Researcher: The target is the anti-sigma factor antagonist from Streptomyces, possibly one domain of it, and the binder is a 63-residue minibinder.
Target sequence: MPPHHGARPRPLPSEQTAATADISVVSLHGAIDHHTVDDLSDTLLFPRGTAAARTVINLSAVTFIDSSGINAFITAHHAAQRAGGWLRLAGPIEPVLRVIQIVGLDEIMGCYPSTRRALAA
Starting binder sequence: SSEDAKRLLESVKRDIEEVRDDPELYAFYIRQKERLVRYFRENGLLSSEVEAIIREIEEILNR

Backbone model:
Amino acid sequence: MPPHHGARPRPLPSEQTAATADISVVSLHGAIDHHTVDDLSDTLLFPRGTAAARTVINLSAVTFIDSSGINAFITAHHAAQRAGGWLRLAGPIEPVLRVIQIVGLDEIMGCYPSTRRALAA
Amino acid sequence: SSEDAKRLLESVKRDIEEVRDDPELYAFYIRQKERLVRYFRENGLLSSEVEAIIREIEEILNR
Repeated sequence: MPPHHGARPRPLPSEQTAATADISVVSLHGAIDHHTVDDLSDTLLFPRGTAAARTVINLSAVTFIDSSGINAFITAHHAAQRAGGWLRLAGPIEPVLRVIQIVGLDEIMGCYPSTRRALAA
Repeated sequence: SSEDAKRLLESVKRDIEEVRDDPELYAFYIRQKERLVRYFRENGLLSSEVEAIIREIEEILNR
């Protein structure tokens, strides 16, 4: 019987680009759930350690989000506010947008139909 | 869809006991549950299955 070692959370694949000197875009892929949420939280805490904590989260390749993911976005939103910035959600597909609207995440942070719209806001 | 909302409700049930000792996070989970109950009620989607999940969450909250 193989020994059980501490398991790492499943990765949540992401790409990060600087859209401007002050704004980054983080593109997420796959399911955001309790298996991947620690990796998500790590990603959201990385993008800026400076005063310009302004991030667009591109959700267009995200297929699912659960309560753990919603809490991670709320936590990251509060962290961005403390740093004088913001967190904006962009491009959720219909199932994800529905969840965002039901729980009212779009009442807490901006949610836009595309990354372009989120950057122009 | 109603199926996505039900999956979210199931995730609240899965996680809410684990966050009981974090008052701020616990309040967020309670808020999610309350908004989901409103959604199901307003859309006529309070099936016996959905009501059972809600009851299980409420039992956890009352421990």
Both the complexes and the binding outcomes here are computed from models of target and binder, not measured. Is the predicted binding lower or higher after Arg35Phe, on the binder's second helix?

Modeller: Lower, and by a wide margin, so the starting design remains the running best. In that design, binder Arg35 lies along target Val103, hydrogen-bonds to that residue's backbone and forms a salt bridge with target Glu107. Phenylalanine has no charge to offer Glu107, which may be part of the problem. The mutant has no reliably modelled pose, though, so its new contacts can't be read.

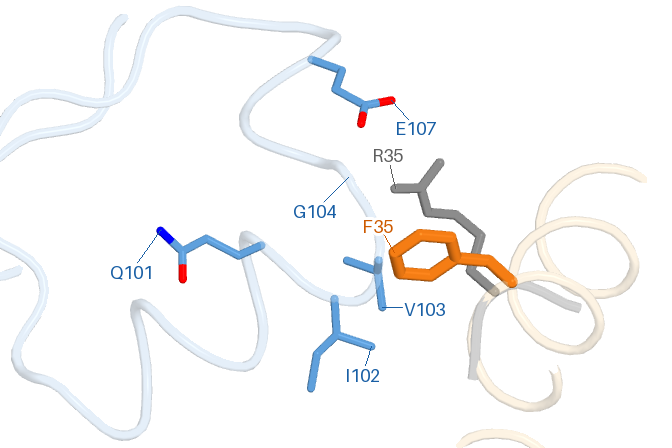
Arg35Phe laid onto the earlier design's pose, with the old side chain in gray, the new one in orange and target residues, including Val103 and Glu107, in blue. In every panel, a dashed line is a polar contact in that particular model; some don't hold up in repeat predictions, and the text doesn't count them.

Researcher: Does Gln32Arg, one turn earlier on the same helix, weaken or strengthen binding in the predictions?

Modeller: It weakens it, and the mutation is not kept. Binder Gln32 touches target Ser67 and Val103 and hydrogen-bonds to target Asn71. Arginine keeps the Asn71 bond and the Val103 contact but trades Ser67 for Ile70. My inference is that a charged side chain is poorly suited to a spot beside Ile70 and Val103. Nearby, binder Arg35 also loses its hydrogen bond to the Val103 backbone.

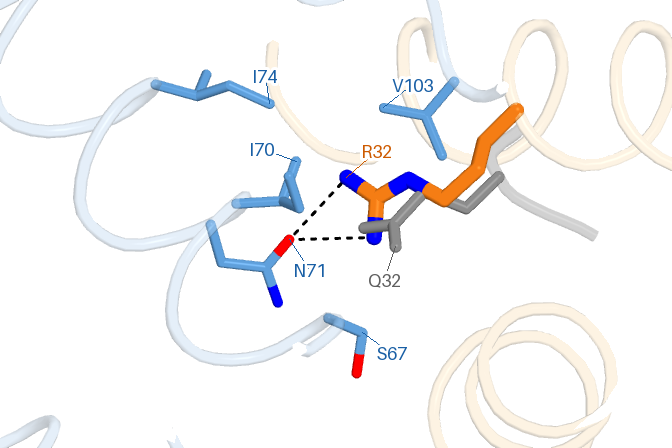
Gln32Arg beside target Ser67, Ile70, Asn71, Ile74 and Val103.

Researcher: For my report I need a short answer, if you would be so kind: what is the expected effect on binding of Leu36Tyr and Tyr39Ile together?

Modeller: Expected to diminish it greatly; the running best is unchanged. Both binder residues sit on helix 2 and rest against target Ile102 in the starting design. The double mutant has no dependable pose, so the contacts don't explain the drop, and nothing here says which mutation is responsible.

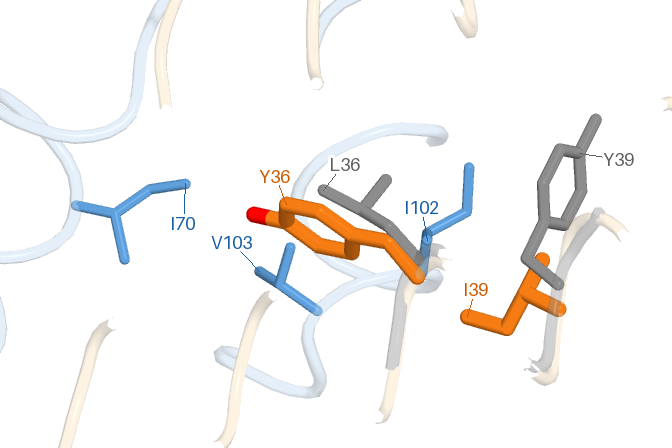
Leu36Tyr and Tyr39Ile laid onto the earlier design's pose, near target Ile70, Ile102 and Val103.

Researcher: Now position 36 alone, as Leu36Phe. Is the predicted binding lower or higher?

Modeller: Higher, and this mutant becomes the running best. Binder Leu36 reaches only target Ile102, whereas Phe36 covers Val99, Ile102 and Val103. A larger nonpolar side chain probably suits this greasy patch of the target. Some neighbours shift too: binder Leu8 gains target Phe64 but gives up Ser67 and Ile70.

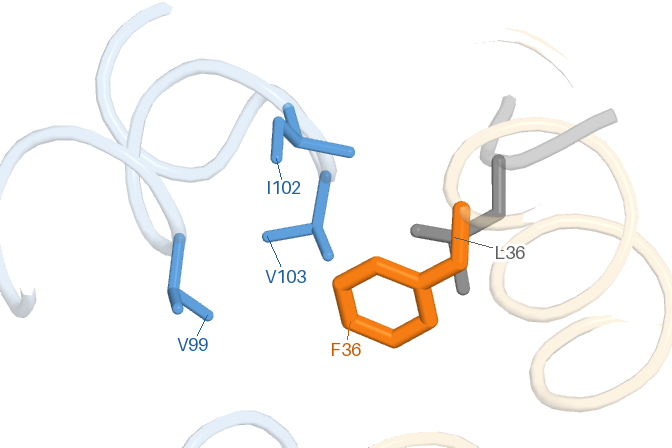
Leu36Phe against target Val99, Ile102 and Val103.

Researcher: Does Phe28Tyr, near the start of helix 2, weaken or strengthen binding in the predictions?

Modeller: It weakens it, so Phe28 stays. Both the old and new rings lie against target Asn71 and Ile74, and the contact lists at this position are identical. Tyrosine adds a polar hydroxyl, which may sit less comfortably near nonpolar Ile74, but that is a tentative reading. The one other recorded loss is binder Gln32's contact with target Ser67.

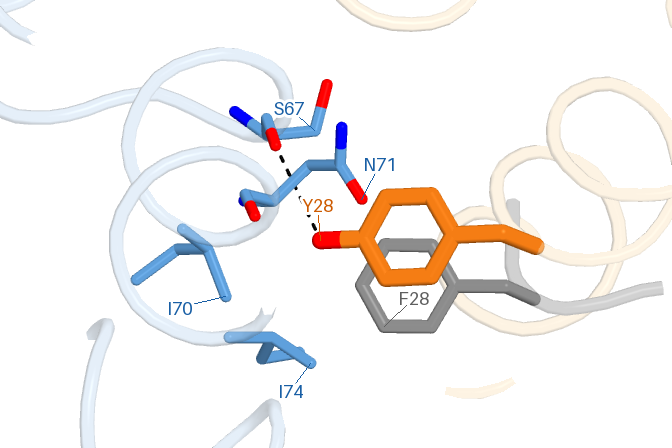
Phe28Tyr near target Ser67, Ile70, Asn71 and Ile74.

Researcher: What is the expected effect of Asp4Met on helix 1 combined with Leu25Gln on helix 2?

Modeller: Expected to enhance binding, and the pair is carried forward as the new running best. Asp4 has no steady contact with the target, while Met4 rests on target Phe64, nonpolar against aromatic. Leu25 has only a marginal contact with target Asn71, while Gln25 hydrogen-bonds to it, polar with polar. Binder Tyr29 gains a bond to Asn71 as well. Both changes look sensible, but the gain can't be divided between them.

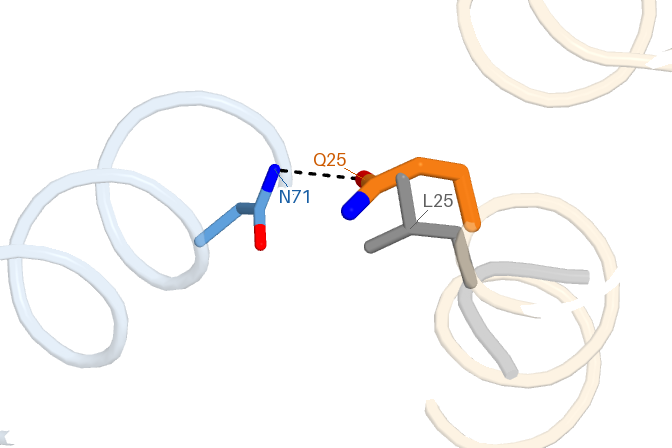
Leu25Gln, one of the two mutations in this mutant, beside target Asn71.

Researcher: Back to position 28, with Phe28Leu. Is binding lower or higher?

Modeller: Neither; it is predicted to be essentially the same, and the running best keeps Phe28. Leu28 still lies against target Ile74 but loses Asn71. On helix 1, binder Ser11 and Val12 pick up hydrogen bonds to target Ser67. Leucine is nonpolar like phenylalanine, which may be why the swap is tolerated.

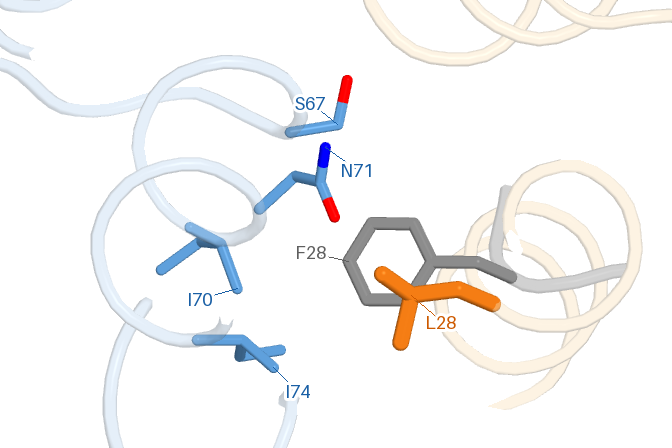
Phe28Leu near target Ser67, Ile70, Asn71 and Ile74.

Researcher: Do Leu8Asn and Arg14Gln, both on helix 1, weaken or strengthen binding when made together?

Modeller: They weaken it severely in the predictions, and neither is kept. In the running best, binder Leu8 nestles among target Phe64, Asp66 and Val99, and binder Arg14 contacts and hydrogen-bonds to target His34. In the mutant the binder settles elsewhere: Asn8 meets target Leu45 and Gln14 meets target Arg82. Losing a nonpolar anchor and a positive charge together may undo the original placement, but the shares can't be separated.

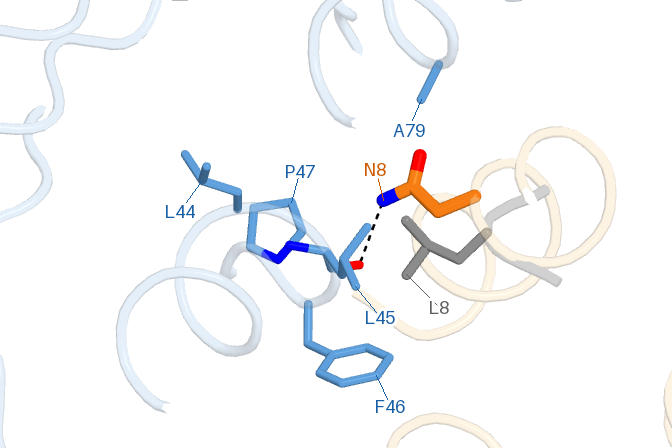
Leu8Asn in its new pose, with the old binder laid onto it, near target Leu44, Leu45, Phe46, Pro47 and Ala79.

Researcher: For the report again: what is the expected effect of Phe28Thr with Arg35Val?

Modeller: Expected to diminish binding, so the running best stands. Thr28 keeps only a faint contact with target Asn71 and loses Ile74. Val35 still touches target Ile102, but the contact with Val103 and the hydrogen bond to its backbone are gone. Threonine is smaller and more polar than the tolerated leucine, a plausible weakness, though the pair doesn't isolate it.

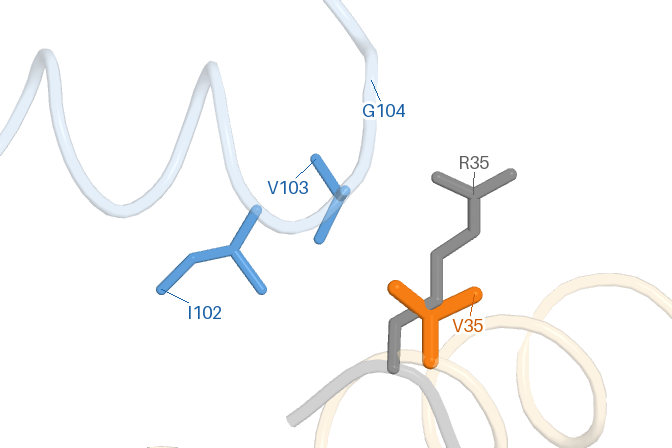
Arg35Val, one of the two mutations in this mutant, near target Ile102, Val103 and Gly104.

Researcher: Position 35 alone, then, as Arg35Tyr. Is binding lower or higher?

Modeller: Neither; the prediction is about level, and Arg35 is retained. Tyr35 keeps the contacts with target Ile102 and Val103 but not the hydrogen bond to the Val103 backbone. That contact surface may be enough here. An aromatic ring is therefore not ruled out at 35 in this background, which differs from the one where Arg35Phe fared so badly.

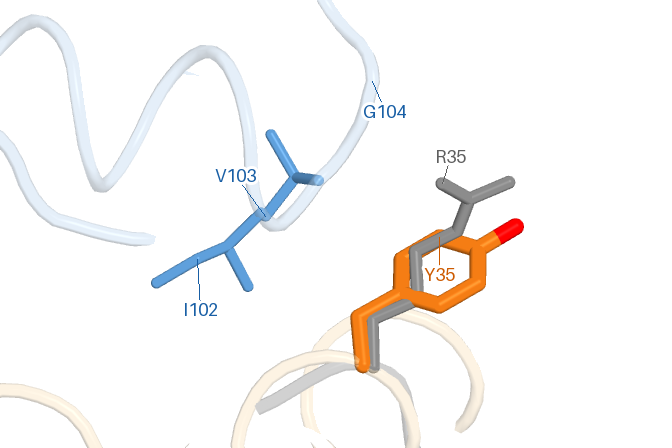
Arg35Tyr near target Ile102, Val103 and Gly104.

Researcher: Does combining Arg14Leu with Phe36Leu weaken or strengthen binding?

Modeller: It is predicted to weaken it, and the running best is unchanged. Leu14 has no lasting contact with the target, so the link to His34 disappears. Leu36 touches only target Ile102, giving up Val99 and Val103. Binder Arg35 gains a salt bridge with target Glu107, evidently without making up the difference. The loss at 36 mirrors the earlier gain from Leu36Phe, but the share due to position 14 is unknown.

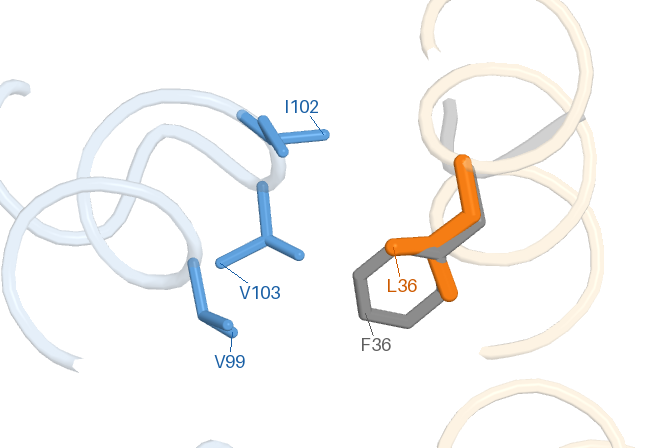
Phe36Leu, one of the two mutations in this mutant, near target Val99, Ile102 and Val103.

Researcher: What is the expected effect of Tyr39Asp, further along helix 2?

Modeller: Expected to diminish binding greatly; Tyr39 stays. The tyrosine hydrogen-bonds to target Arg98 and lies against both Arg98 and Ile102. Asp39 forms a salt bridge with Arg98 and still touches Ile102, so opposite charges alone don't rescue it. The likely cost is the broad aromatic surface.

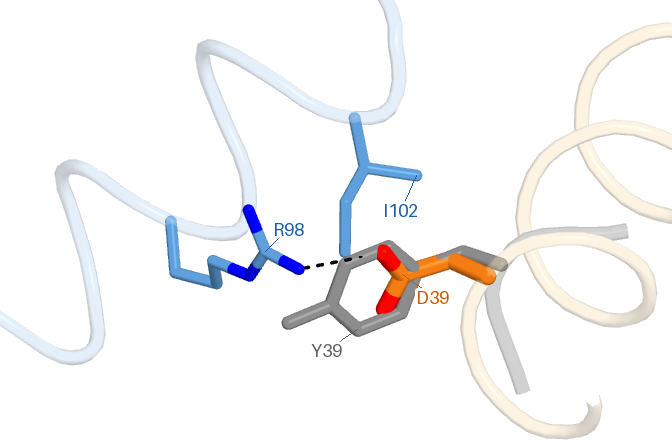
Tyr39Asp beside target Arg98 and Ile102.

Researcher: And Tyr29Glu, in the middle of the interface on helix 2: lower or higher?

Modeller: Much lower in the predictions, so it is dropped. Binder Tyr29 covers target Ser67 and Asn71 and hydrogen-bonds to Asn71. Glu29 keeps that bond but loses the covering contacts. As at 39, an acidic side chain appears to be a poor substitute for an aromatic one.

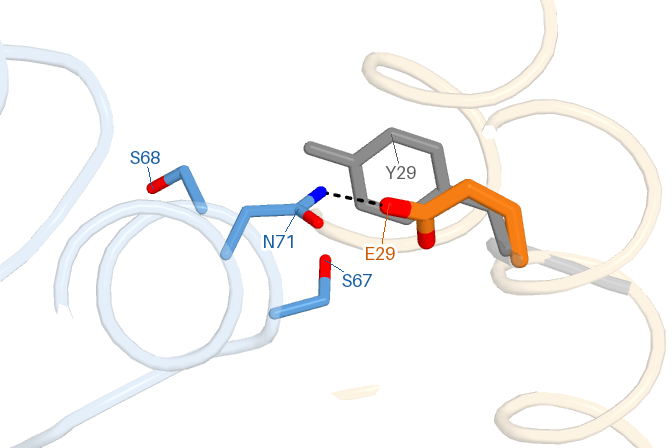
Tyr29Glu near target Ser67, Ser68 and Asn71.

Researcher: Does Arg35Gln weaken or strengthen binding?

Modeller: Neither; it's predicted to hold steady, and the running best keeps Arg35. Gln35 still rests on target Val103 but loses Ile102 and the backbone hydrogen bond. Like Arg35Tyr, this suggests that the positive charge isn't essential at 35 in this background.

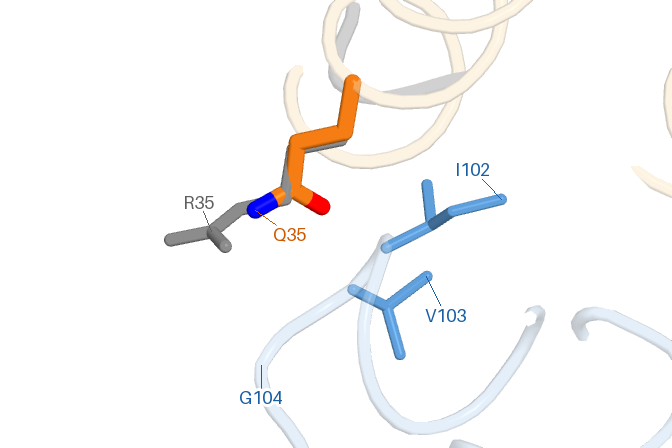
Arg35Gln near target Ile102, Val103 and Gly104.

Researcher: For my report, what is the expected effect of Arg7Trp on helix 1?

Modeller: Expected to diminish binding greatly, and Arg7 remains. It forms a salt bridge with target Asp33 and lies against target Phe64. Trp7 keeps Phe64 but cannot pair with the acidic Asp33, which is the likeliest reason. Binder Leu8 loses its own contact with Phe64 too.

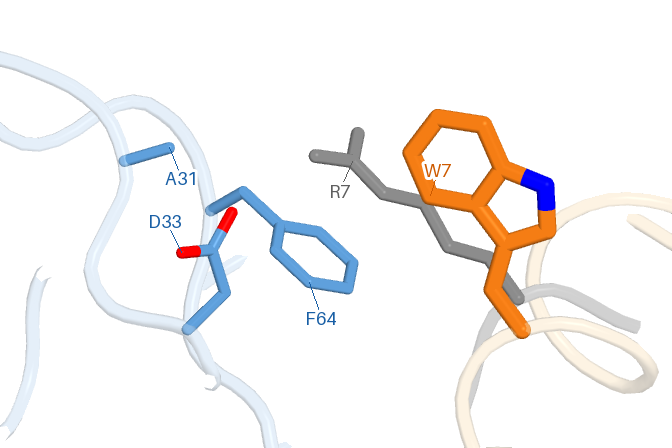
Arg7Trp near target Ala31, Asp33 and Phe64.

Researcher: Position 32 again, this time Gln32Ile. Is binding lower or higher?

Modeller: Higher in the predictions, and this mutant becomes the running best. Both Gln32 and Ile32 rest on target Val103, and binder Val12 gains a contact with target Ser67. A nonpolar side chain probably matches Val103 better than a polar or charged one, which also fits the weaker Gln32Arg.

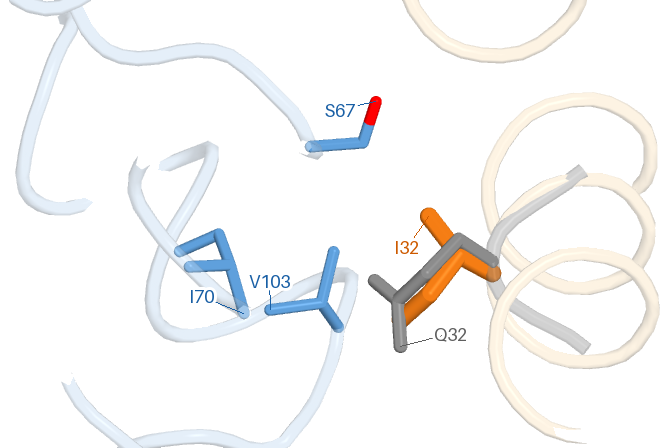
Gln32Ile near target Ser67, Ile70 and Val103.

Researcher: Does Met4Phe on helix 1 weaken or strengthen binding?

Modeller: Neither; the predicted binding is about the same, and Met4 stays. Met4 lies on target Phe64, while Phe4 turns to target Arg98 and Val99. Either nonpolar side chain seems to find a usable surface.

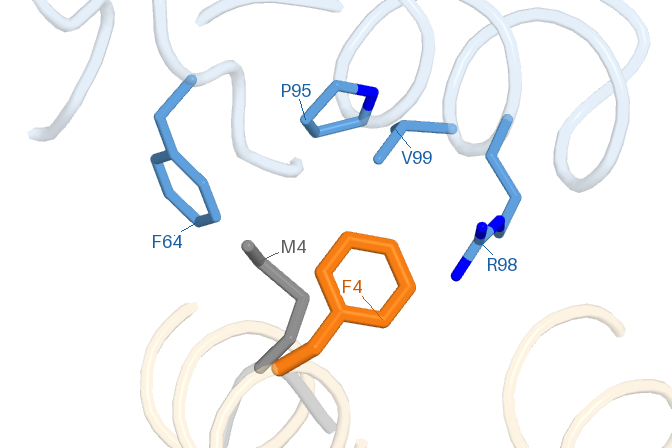
Met4Phe near target Phe64, Pro95, Arg98 and Val99.

Researcher: And the expected effect of Met4Phe together with Arg35His?

Modeller: Expected to have no real effect, so the running best is kept. Phe4 reaches target Pro95, Arg98 and Val99. His35 still lies against target Ile102 and Val103, without Arg35's hydrogen bond to the Ile102 backbone. That agrees with the tolerance already seen at both positions.

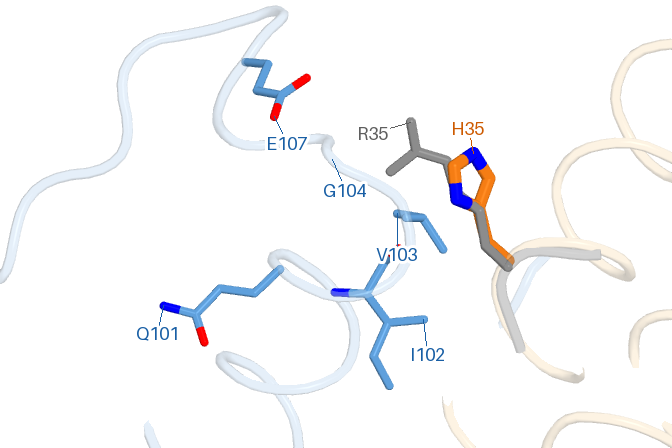
Arg35His, one of the two mutations in this mutant, near target Gln101, Ile102, Val103, Gly104 and Glu107.

Researcher: Which design finishes as the best?

Modeller: The one carrying Asp4Met, Leu25Gln, Gln32Ile and Leu36Phe, predicted to bind far better than the starting design.
Final binder sequence: SSEMAKRLLESVKRDIEEVRDDPEQYAFYIRIKERFVRYFRENGLLSSEVEAIIREIEEILNR

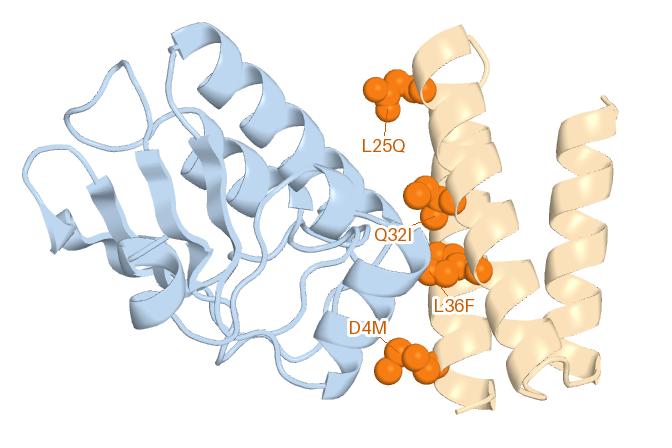
The whole final complex, with the target in pale blue, the binder in pale orange and the side chains that differ from the start as orange spheres.

Researcher: So what does this target want from a binder?

Modeller: The predictions favor two helices that place nonpolar side chains on the target's Val99, Ile102 and Val103, with polar and charged partners around them. On helix 2, position 36 wants phenylalanine rather than leucine, and position 32 wants isoleucine, with arginine best avoided. Position 28 wants a nonpolar side chain: phenylalanine and leucine do equally well, tyrosine does worse, and threonine is doubtful because it was tried only in a pair. Positions 29 and 39 favor tyrosine, and acidic replacements there are costly even when a polar contact with the target survives.

On helix 1, position 7 wants arginine to face target Asp33, and tryptophan is a poor trade. Leu8 and Arg14 look worth keeping, but they were changed only alongside other mutations, so their individual weight is uncertain. Position 4 accepts methionine or phenylalanine. Methionine there and glutamine at 25 arrived together, so their separate value is unknown.

Position 35 is the forgiving one: in the later backgrounds tyrosine and glutamine match arginine, as does histidine alongside Phe4. Phenylalanine failed there in the starting design, so that freedom may depend on the rest of the interface.